The target is an Rmf/CrpP family protein from the Rhizobium/Agrobacterium group, possibly a single domain of it.

Target sequence: MVDEDELFSRCFEEGRRAARIGRAVASNPYLDVTGAELPAWVEGFASVETSILPPSERAGIFNAGHDAGERGEPAASCPHLNDDDPERMEIWLLGYAPNVEPVVSGL

Starting minibinder: HYMSDKEIRAKFKEVRRLHRKVVKSGDKDKLAALKMKMLDFAQAIRNKDFDLADRVFREIKDIANR

Folding the sequences together gives this model.
Amino acid sequence: MVDEDELFSRCFEEGRRAARIGRAVASNPYLDVTGAELPAWVEGFASVETSILPPSERAGIFNAGHDAGERGEPAASCPHLNDDDPERMEIWLLGYAPNVEPVVSGL
Amino acid sequence: HYMSDKEIRAKFKEVRRLHRKVVKSGDKDKLAALKMKMLDFAQAIRNKDFDLADRVFREIKDIANR
């Protein structure tokens, strides 16, 4: 049974994910839905800190992670593991294992 | 202009309430206008453009309460 808190959390995290991987706010999948999904998604989208990485770079990193996951490469193959700023690694991992709960820092 | 994390959460809570109110009203034109302003509000907050965010928030309230 899905309750309102679970629905909010799922849609909130979807919005956060969209912002992190460089998607536009208009990519919102809930514009034709009348439930609480839209408010939750837009709040999640807004919660993501401004990135210095351009959206196109974030999308490229996401796609590289997705391709590595599709090829069955180990997560240790991530080229961003040694970055001081974890953002590139985190985006790569979002592509690598899509629809998995957000990765805790320090994978 | 600065807006704290506490203020931001409070404004999004109000946006959720107003969205529910407009959905229940059945006014589809009002709902469509509200949805577009909700996107603008989220983008303004993410950009830390708090003057714009305040203006858009007032528009959201105006739409929902007319």
């Amino acid at each position: 049974m899905v309750d309102e808190d679970e629905l909010f959390s799922r849609c909130f995290e979807e919005g956060r994910r969209a912002a992190r991987i460089g998607r536009a706010v208009a990519s919102n999948p809930y514009l034709d839905v009348t439930g609480a999904e839209l408010p939750a998604w837009v709040e999640g989208f807004a919660s993501v800190e401004t990135s210095i990485l351009p959206p196109s770079e974030r999308a490229g990193i996401f796609n590289a992670g997705h391709d590595a996951g599709e090829r069955g490469e180990p997560a240790a193959s991530c080229p961003h593991l040694n970055d001081d700023d974890p953002e590139r690694m985190e985006i790569w991992l979002l592509g690598y294992a899509p629809n998995v709960e957000p990765v805790v820092s320090g994978l | 202009h600065y807006m704290s994390d506490k203020e931001i959460r409070a404004k999004f809570k109000e946006v959720r309430r107003l969205h529910r109110k407009v959905v229940k009203s059945g006014d589809k034109d009002k709902l469509a206008a509200l949805k577009m302003k909700m996107l603008d509000f989220a983008q303004a907050i993410r950009n830390k453009d708090f003057d714009l965010a305040d203006r858009v928030f007032r528009e959201i309230k105006d739409i929902a309460n007319r």

Every structure here is a computer model, and every effect on binding is predicted from those models rather than measured.

## Round 1: Position 43

Problem: What's the likely effect of mutating the binder's Q to K at position 43?

Solution: No real change in binding is predicted. Q43, on the binder's second helix, only grazes the target's V25 and F45. Lysine rests against V25, but that small contact seems to add little. The starting sequence remains the working design.

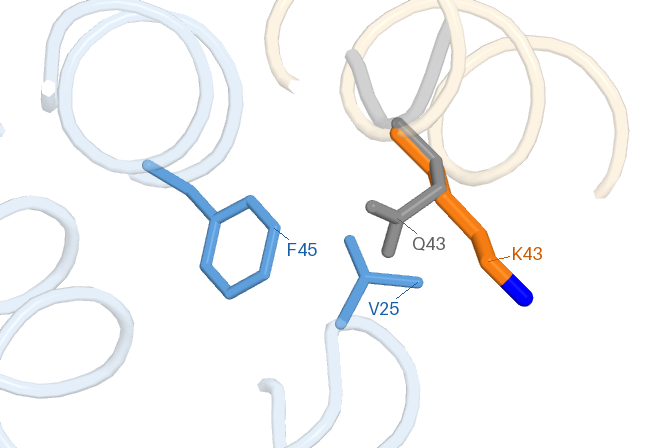
Q to K at position 43 near the target's V25 and F45, with the old side chain in gray, the new one in orange and target residues in blue. Here and below, any dashes link polar atoms that lie close in one sampled model; the text goes by what most predictions agree on, which may be fewer bonds.

## Round 2: Positions 19 and 23

Problem: What's the verdict on H to L at position 19 together with V to L at position 23?

Solution: Predicted to be detrimental. On the binder's first helix, H19 lies against the target's P39 and V23 against its T34. With two leucines, the model finds no reliable binding arrangement. Shape may matter more than greasiness here, though neither mutation can be blamed alone. Both are dropped.

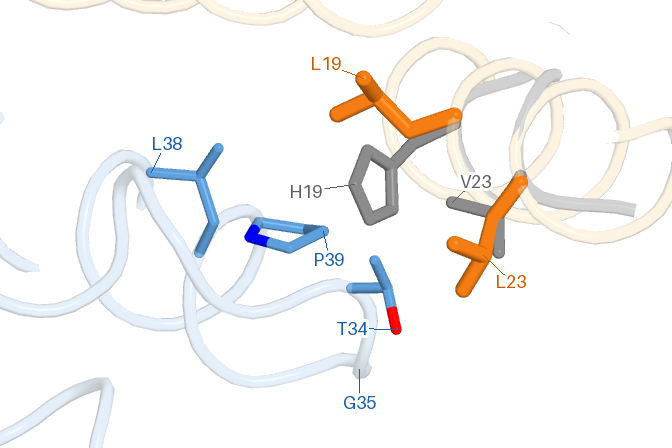
The leucines at positions 19 and 23, laid onto the earlier pose near the target's T34, G35, L38 and P39.

## Round 3: Positions 12 and 46

Problem: Would F to R at position 12 plus R to Y at position 46 change how the working design binds?

Solution: Yes, it is predicted to bind far more weakly. The binder's F12, on the first helix, covers the target's V42, E43 and A46. Its R46, on the second, leans on the target's A19, F45 and A46 and hydrogen bonds with V48 and T50. The variant has no convincing pose, plausibly because two well-connected residues go at once. Neither mutation stays.

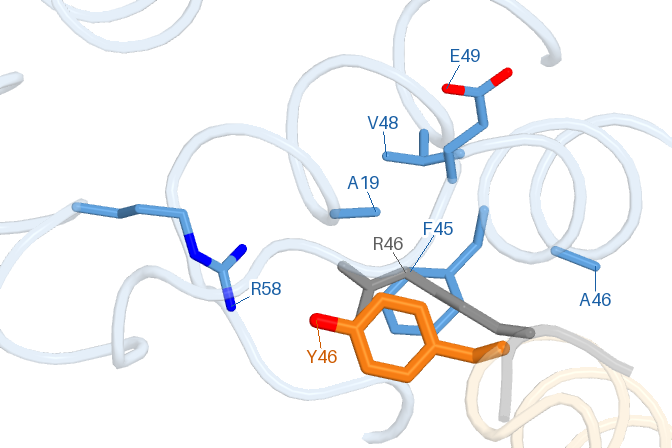
R to Y at position 46, laid onto the earlier pose near the target's A19, F45, A46 and R58.

## Round 4: Position 46

Problem: What's the likely effect of R to K at position 46?

Solution: A predicted gain in binding. Lysine keeps the packing against the target's A19, F45 and A46, and the backbone hydrogen bond with T50. It gives up arginine's bond to the backbone of the target's V48, but in this model it also avoids a close approach to the positive R58. Less repulsion may outweigh the lost bond. K46 joins the working design.

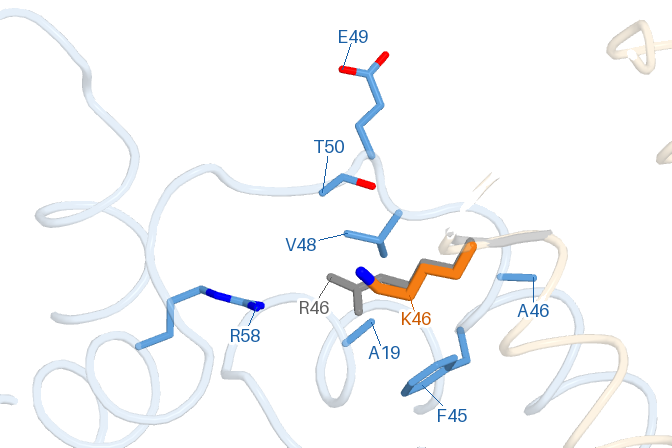
R to K at position 46, with the target's A19, F45, A46, V48, T50 and R58.

## Round 5: Positions 42 and 46

Problem: What's the verdict on A to I at position 42 with K to Y at position 46?

Solution: Strongly detrimental, by prediction. The binder's small A42, on the second helix, sits against the target's V42, and K46 lies along the target's A19, F45 and A46. Enlarging both leaves no dependable pose. Crowding is a reasonable guess, but it could come from either position. The pair is discarded.

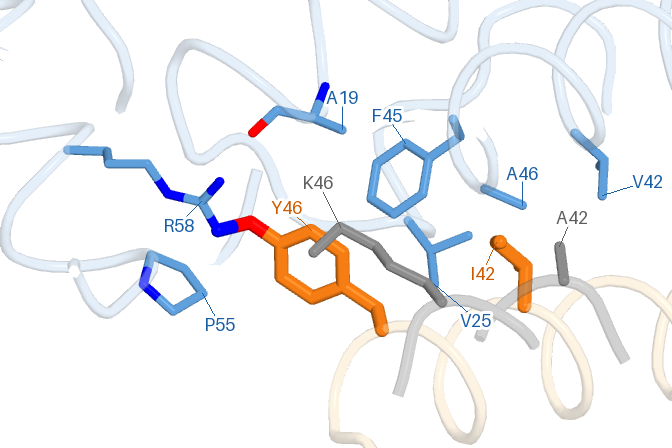
A to I at position 42 and K to Y at position 46, with the target's A19, V25, V42, F45 and A46.

## Round 6: Position 46

Problem: Would K to P at position 46 make any difference to binding?

Solution: Yes, binding is expected to weaken. Proline still touches the target's A46 but loses A19, F45 and the hydrogen bond with T50. It is short and tends to strain helices, which may explain the loss. The binder's Q43 settles against the target's V25 and F45, apparently without compensating. K46 stays.

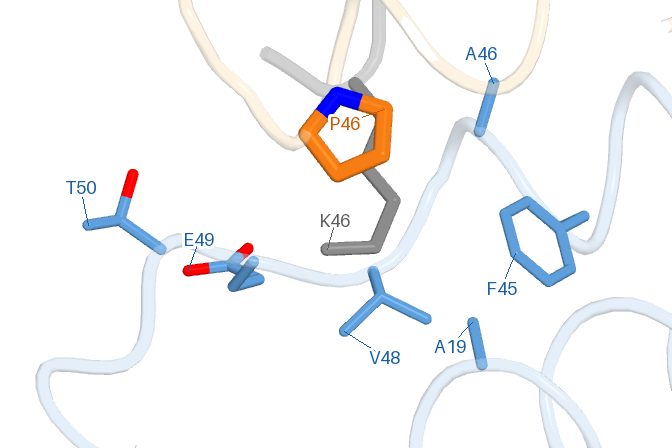
K to P at position 46, near the target's A19, F45, A46 and T50.

## Round 7: Positions 12 and 42

Problem: What's the likely effect of F to M at position 12 and A to V at position 42?

Solution: A large loss in predicted binding. Both original residues meet the target's V42, and the modelled variant shifts to a different pose. There the binder's M12 just brushes the target's L94, while the new valine contacts L93 and Y96. Staying hydrophobic is evidently not enough to preserve the fit. The working design is unchanged.

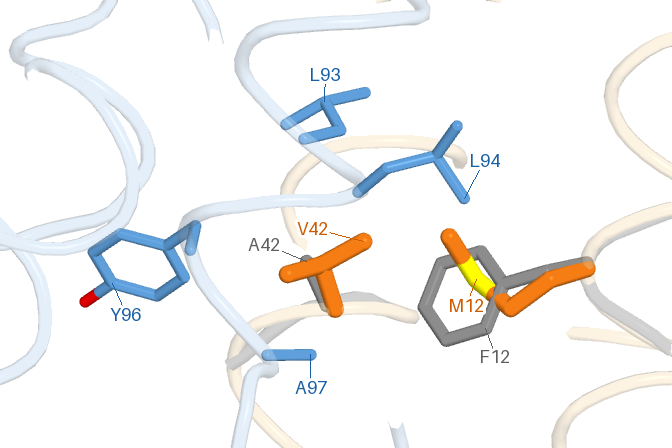
F to M at position 12 and A to V at position 42, with the old binder laid onto the new pose by the target's L93, L94 and Y96.

## Round 8: Positions 39 and 47

Problem: What's the verdict on L to M at position 39 with N to D at position 47?

Solution: Predicted to be beneficial. The binder's L39, on the second helix, touches the target's V25 and L31. The longer, more flexible methionine keeps both and reaches A26 too. Binder position 47 has no lasting target contact before or after, although aspartate adds negative charge. The extra packing may help, but the two effects cannot be separated. Both mutations carry forward.

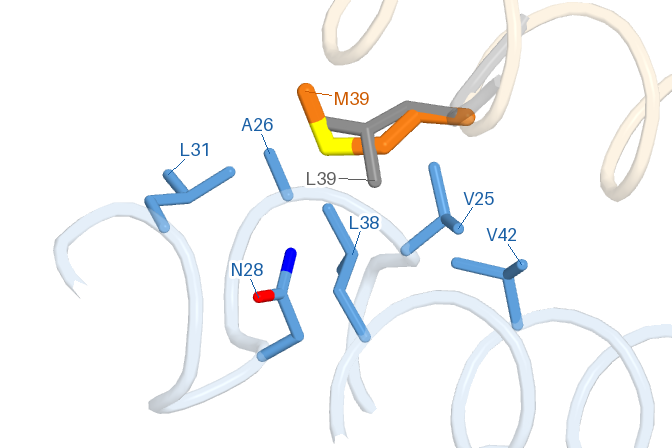
L to M at position 39, with the target's V25, A26, N28 and L31.

## Round 9: Position 19

Problem: Would H to Y at position 19 alter the working design's binding?

Solution: No, it is predicted to bind about as well. Tyrosine keeps histidine's contact with the target's P39, adds packing on T34, and hydrogen bonds to the backbone of V33, T34 and G35. The contacts don't explain why this brings no gain. H19 is retained.

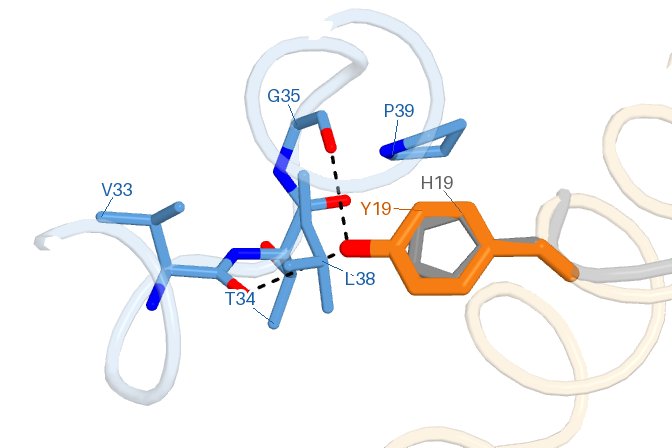
H to Y at position 19, with the target's V33, T34, G35 and P39.

## Round 10: Positions 12 and 16

Problem: What's the likely effect of F to Y at position 12 plus R to V at position 16?

Solution: A steep loss in binding is expected, with no trustworthy pose. The binder's R16, a helical turn from F12, lies against the target's F8 and P39 and forms a salt bridge with E43. Valine has neither that reach nor that charge, while tyrosine brings a hydroxyl toward the patch around the target's V42. Either could be responsible, and both are dropped.

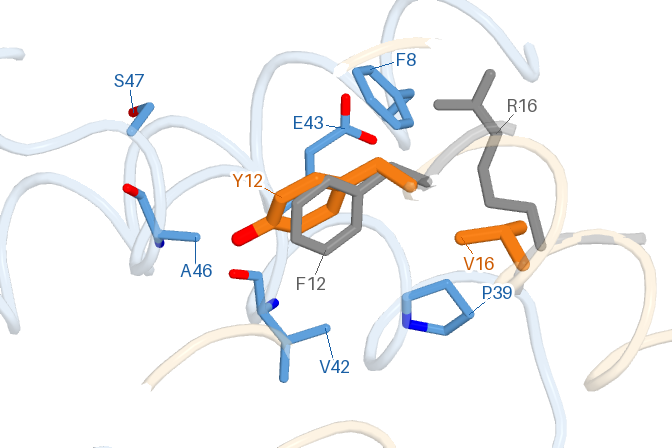
F to Y at position 12 and R to V at position 16, laid onto the earlier pose near the target's F8, P39, V42 and E43.

## Round 11: Positions 12 and 35

Problem: What's the verdict on F to M at position 12 with K to R at position 35?

Solution: Predicted to be very detrimental. The binder's K35, on the second helix, hydrogen bonds to the backbone of the target's L31 and rests on L38. Arginine keeps the charge, yet the model cannot place the variant with confidence. Losing the F12 ring is a recurring suspect, though never tested alone. Neither mutation is kept.

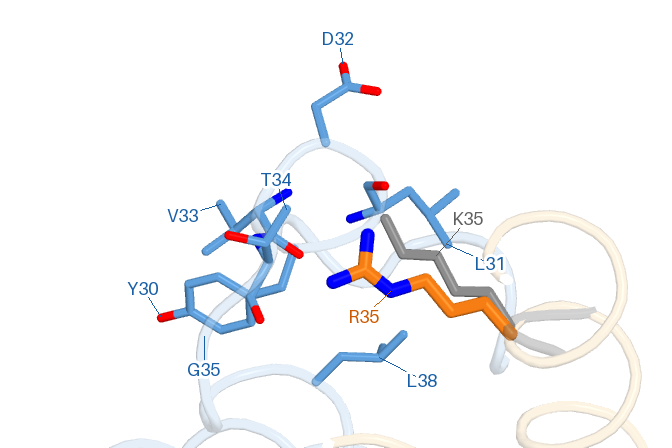
K to R at position 35, laid onto the earlier pose near the target's L31, D32 and L38.

## Round 12: Position 46

Problem: Would K to R at position 46 change binding in the current working design?

Solution: Yes, predicted binding is much weaker. Arginine regains its hydrogen bond to the backbone of the target's V48, along with its close approach to R58. This agrees with round 4 in direction, though the contacts don't account for the larger effect. K46 remains.

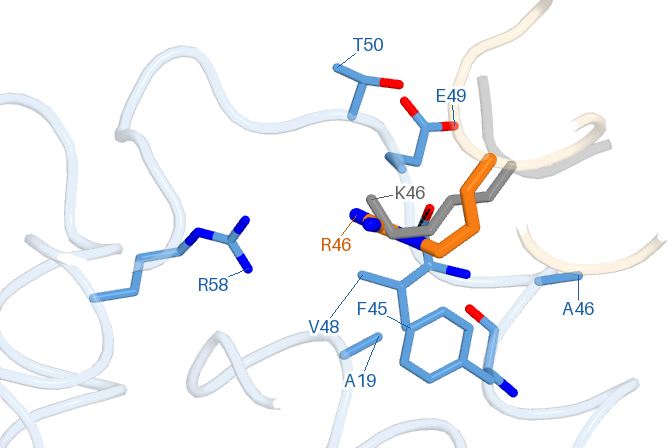
K to R at position 46, with the target's F45, V48, T50 and R58.

## Round 13: Positions 9 and 35

Problem: What's the likely effect of R to K at position 9 and K to E at position 35?

Solution: Binding is predicted to strengthen. Binder position 9, on the first helix, has no stable target contact either way. E35 packs against the target's L31 and L38, and hydrogen bonds to the backbone of D32 in place of L31. Meanwhile the binder's R16 loses its salt bridge with the target's E43, so that pairing appears dispensable. A better fit against the target's loop may explain the gain, but K9 could contribute. Both enter the working design.

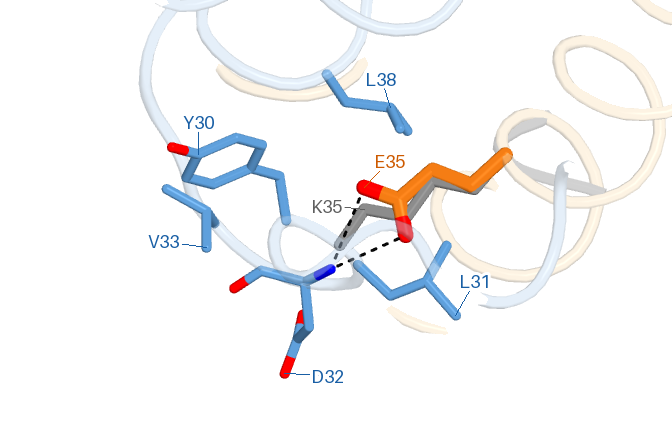
K to E at position 35, with the target's L31, D32, V33 and L38.

## Round 14: Positions 16 and 46

Problem: What's the verdict on R to F at position 16 with K to F at position 46?

Solution: Severely detrimental in the prediction, with no credible pose. The binder's R16 lies on the target's F8 and P39, and K46 on its A19, F45 and A46. Those surfaces are nonpolar, but rigid rings may not follow them as flexible chains do. The individual effects are unknown, and both mutations are set aside.

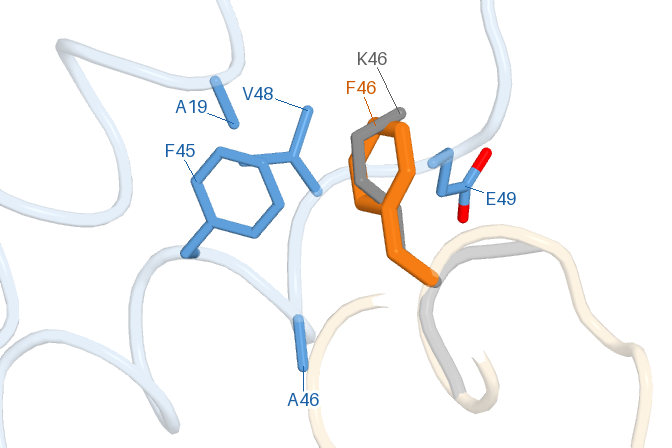
K to F at position 46, laid onto the earlier pose near the target's A19, F45 and A46.

## Round 15: Positions 35 and 46

Problem: Would E to K at position 35 plus K to R at position 46 affect binding?

Solution: Yes, it is expected to be far weaker. The binder's K35 bonds to the backbone of the target's L31 and V33, while R46 sits near the target's R58 and lacks the T50 bond. The binder's R16 recovers its salt bridge but leaves the target's P39, and M39 leaves the target's A26. Given round 12, arginine could explain much of the drop. E35 and K46 stay.

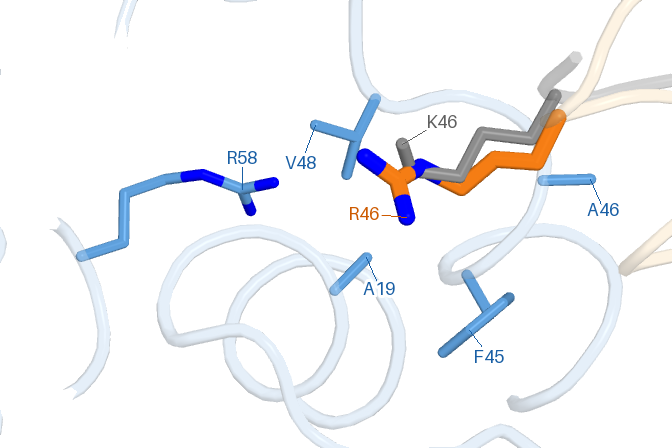
K to R at position 46, near the target's A19, F45, A46 and R58.

## Round 16: Positions 1 and 39

Problem: What's the likely effect of H to S at position 1 with M to N at position 39?

Solution: A gain in predicted binding. The binder's first residue makes no persistent target contact in either form. N39 gives up methionine's packing on the target's A26 and L31, but still touches V25 and hydrogen bonds to its backbone and to N28. The binder's H19 also picks up the target's L38. An amide plausibly suits these polar partners, although its contribution isn't isolated. Both mutations are adopted.

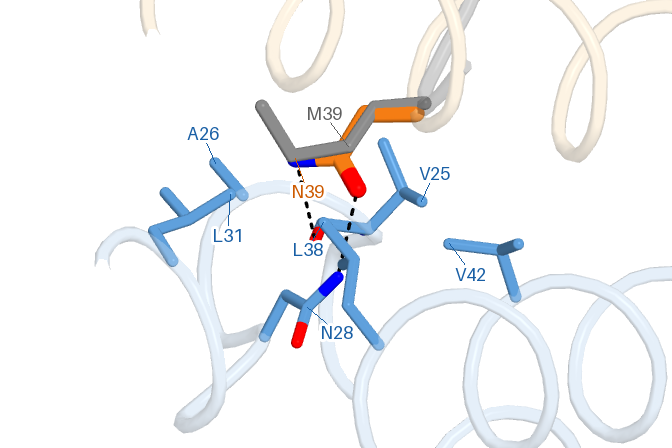
M to N at position 39, with the target's V25, A26, N28 and L31.

## Round 17: Position 46

Problem: What's the verdict on K to W at position 46?

Solution: Predicted to be highly detrimental. K46 now also touches the target's V48 and lies near R58, so avoiding that charge cannot be lysine's whole advantage. Tryptophan packs against the target's A19, F45 and R58 but loses A46, V48 and the T50 bond. The binder's Q43 gains the target's V25, while H19 loses L38 and E35 loses its bond to D32, suggesting that the big ring nudges the whole interface. Lysine is kept.

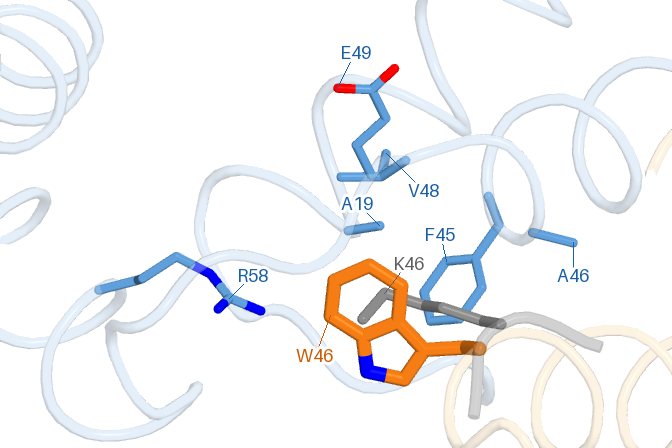
K to W at position 46, with the target's A19, F45, A46, V48 and R58.

## Round 18: Positions 12 and 46

Problem: Would F to S at position 12 and K to F at position 46 change binding?

Solution: Yes, the prediction is much weaker binding, with no settled pose. Serine is probably too small to replace the binder's F12 over the target's V42, E43 and A46, and phenylalanine may fit poorly where lysine lies along the target's F45. The blame can't be divided, and neither mutation is carried forward.

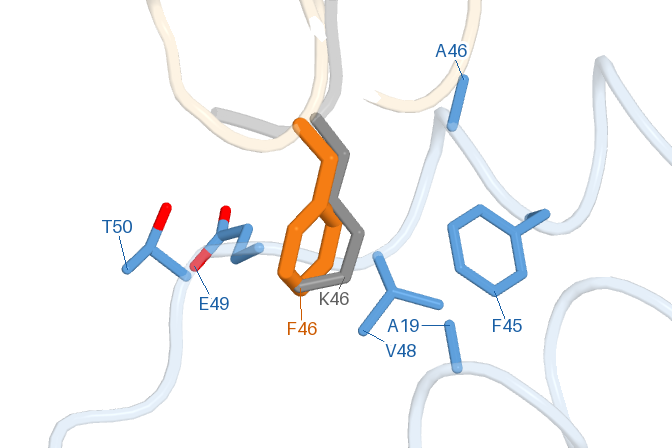
K to F at position 46, laid onto the earlier pose near the target's A19, F45, A46 and T50.

## What the predictions favor

The best design is the one from round 16, with a confidently modelled interface and far better predicted binding than the start. It carries S1, K9, E35, N39, K46 and D47.

Final sequence: SYMSDKEIKAKFKEVRRLHRKVVKSGDKDKLAALEMKMNDFAQAIKDKDFDLADRVFREIKDIANR

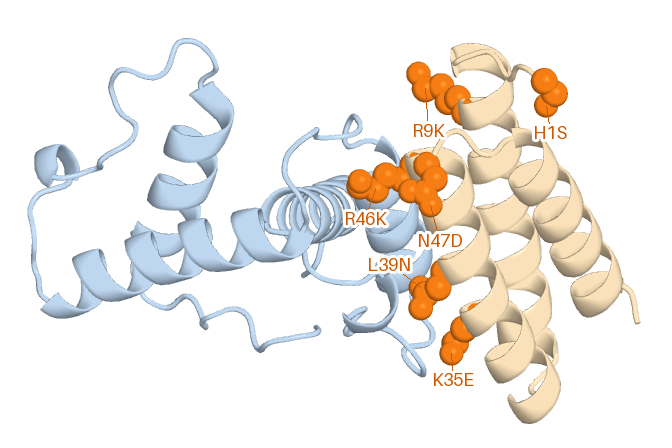
The final complex, with the target in pale blue, the binder in pale orange and the side chains that differ from the start as orange spheres.

The predictions favor two binder helices covering the target's largely nonpolar surface at L38, P39, V42, F45 and A46. On the first helix, that means keeping the F12 ring, the long R16, a ring such as histidine or tyrosine at 19, and V23. On the second, it means a small A42, flanked by M38 and I45, which go untested. The support for F12, R16, V23 and A42 comes only from paired mutations.

Toward the target's loop around N28 to D32, the favored designs offer hydrogen bonding groups: glutamate at binder position 35, despite the nearby negative D32, and asparagine at 39. Each arrives with a second mutation, so its own share is uncertain.

The clearest preference is a slim, flexible lysine at binder position 46. Arginine, proline and tryptophan each lower predicted binding on their own, and every pair placing tyrosine or phenylalanine there fares badly. The predictions argue against bulk at 42 and 46, against replacing F12, and against assuming that an extra hydrogen bond or salt bridge means tighter predicted binding.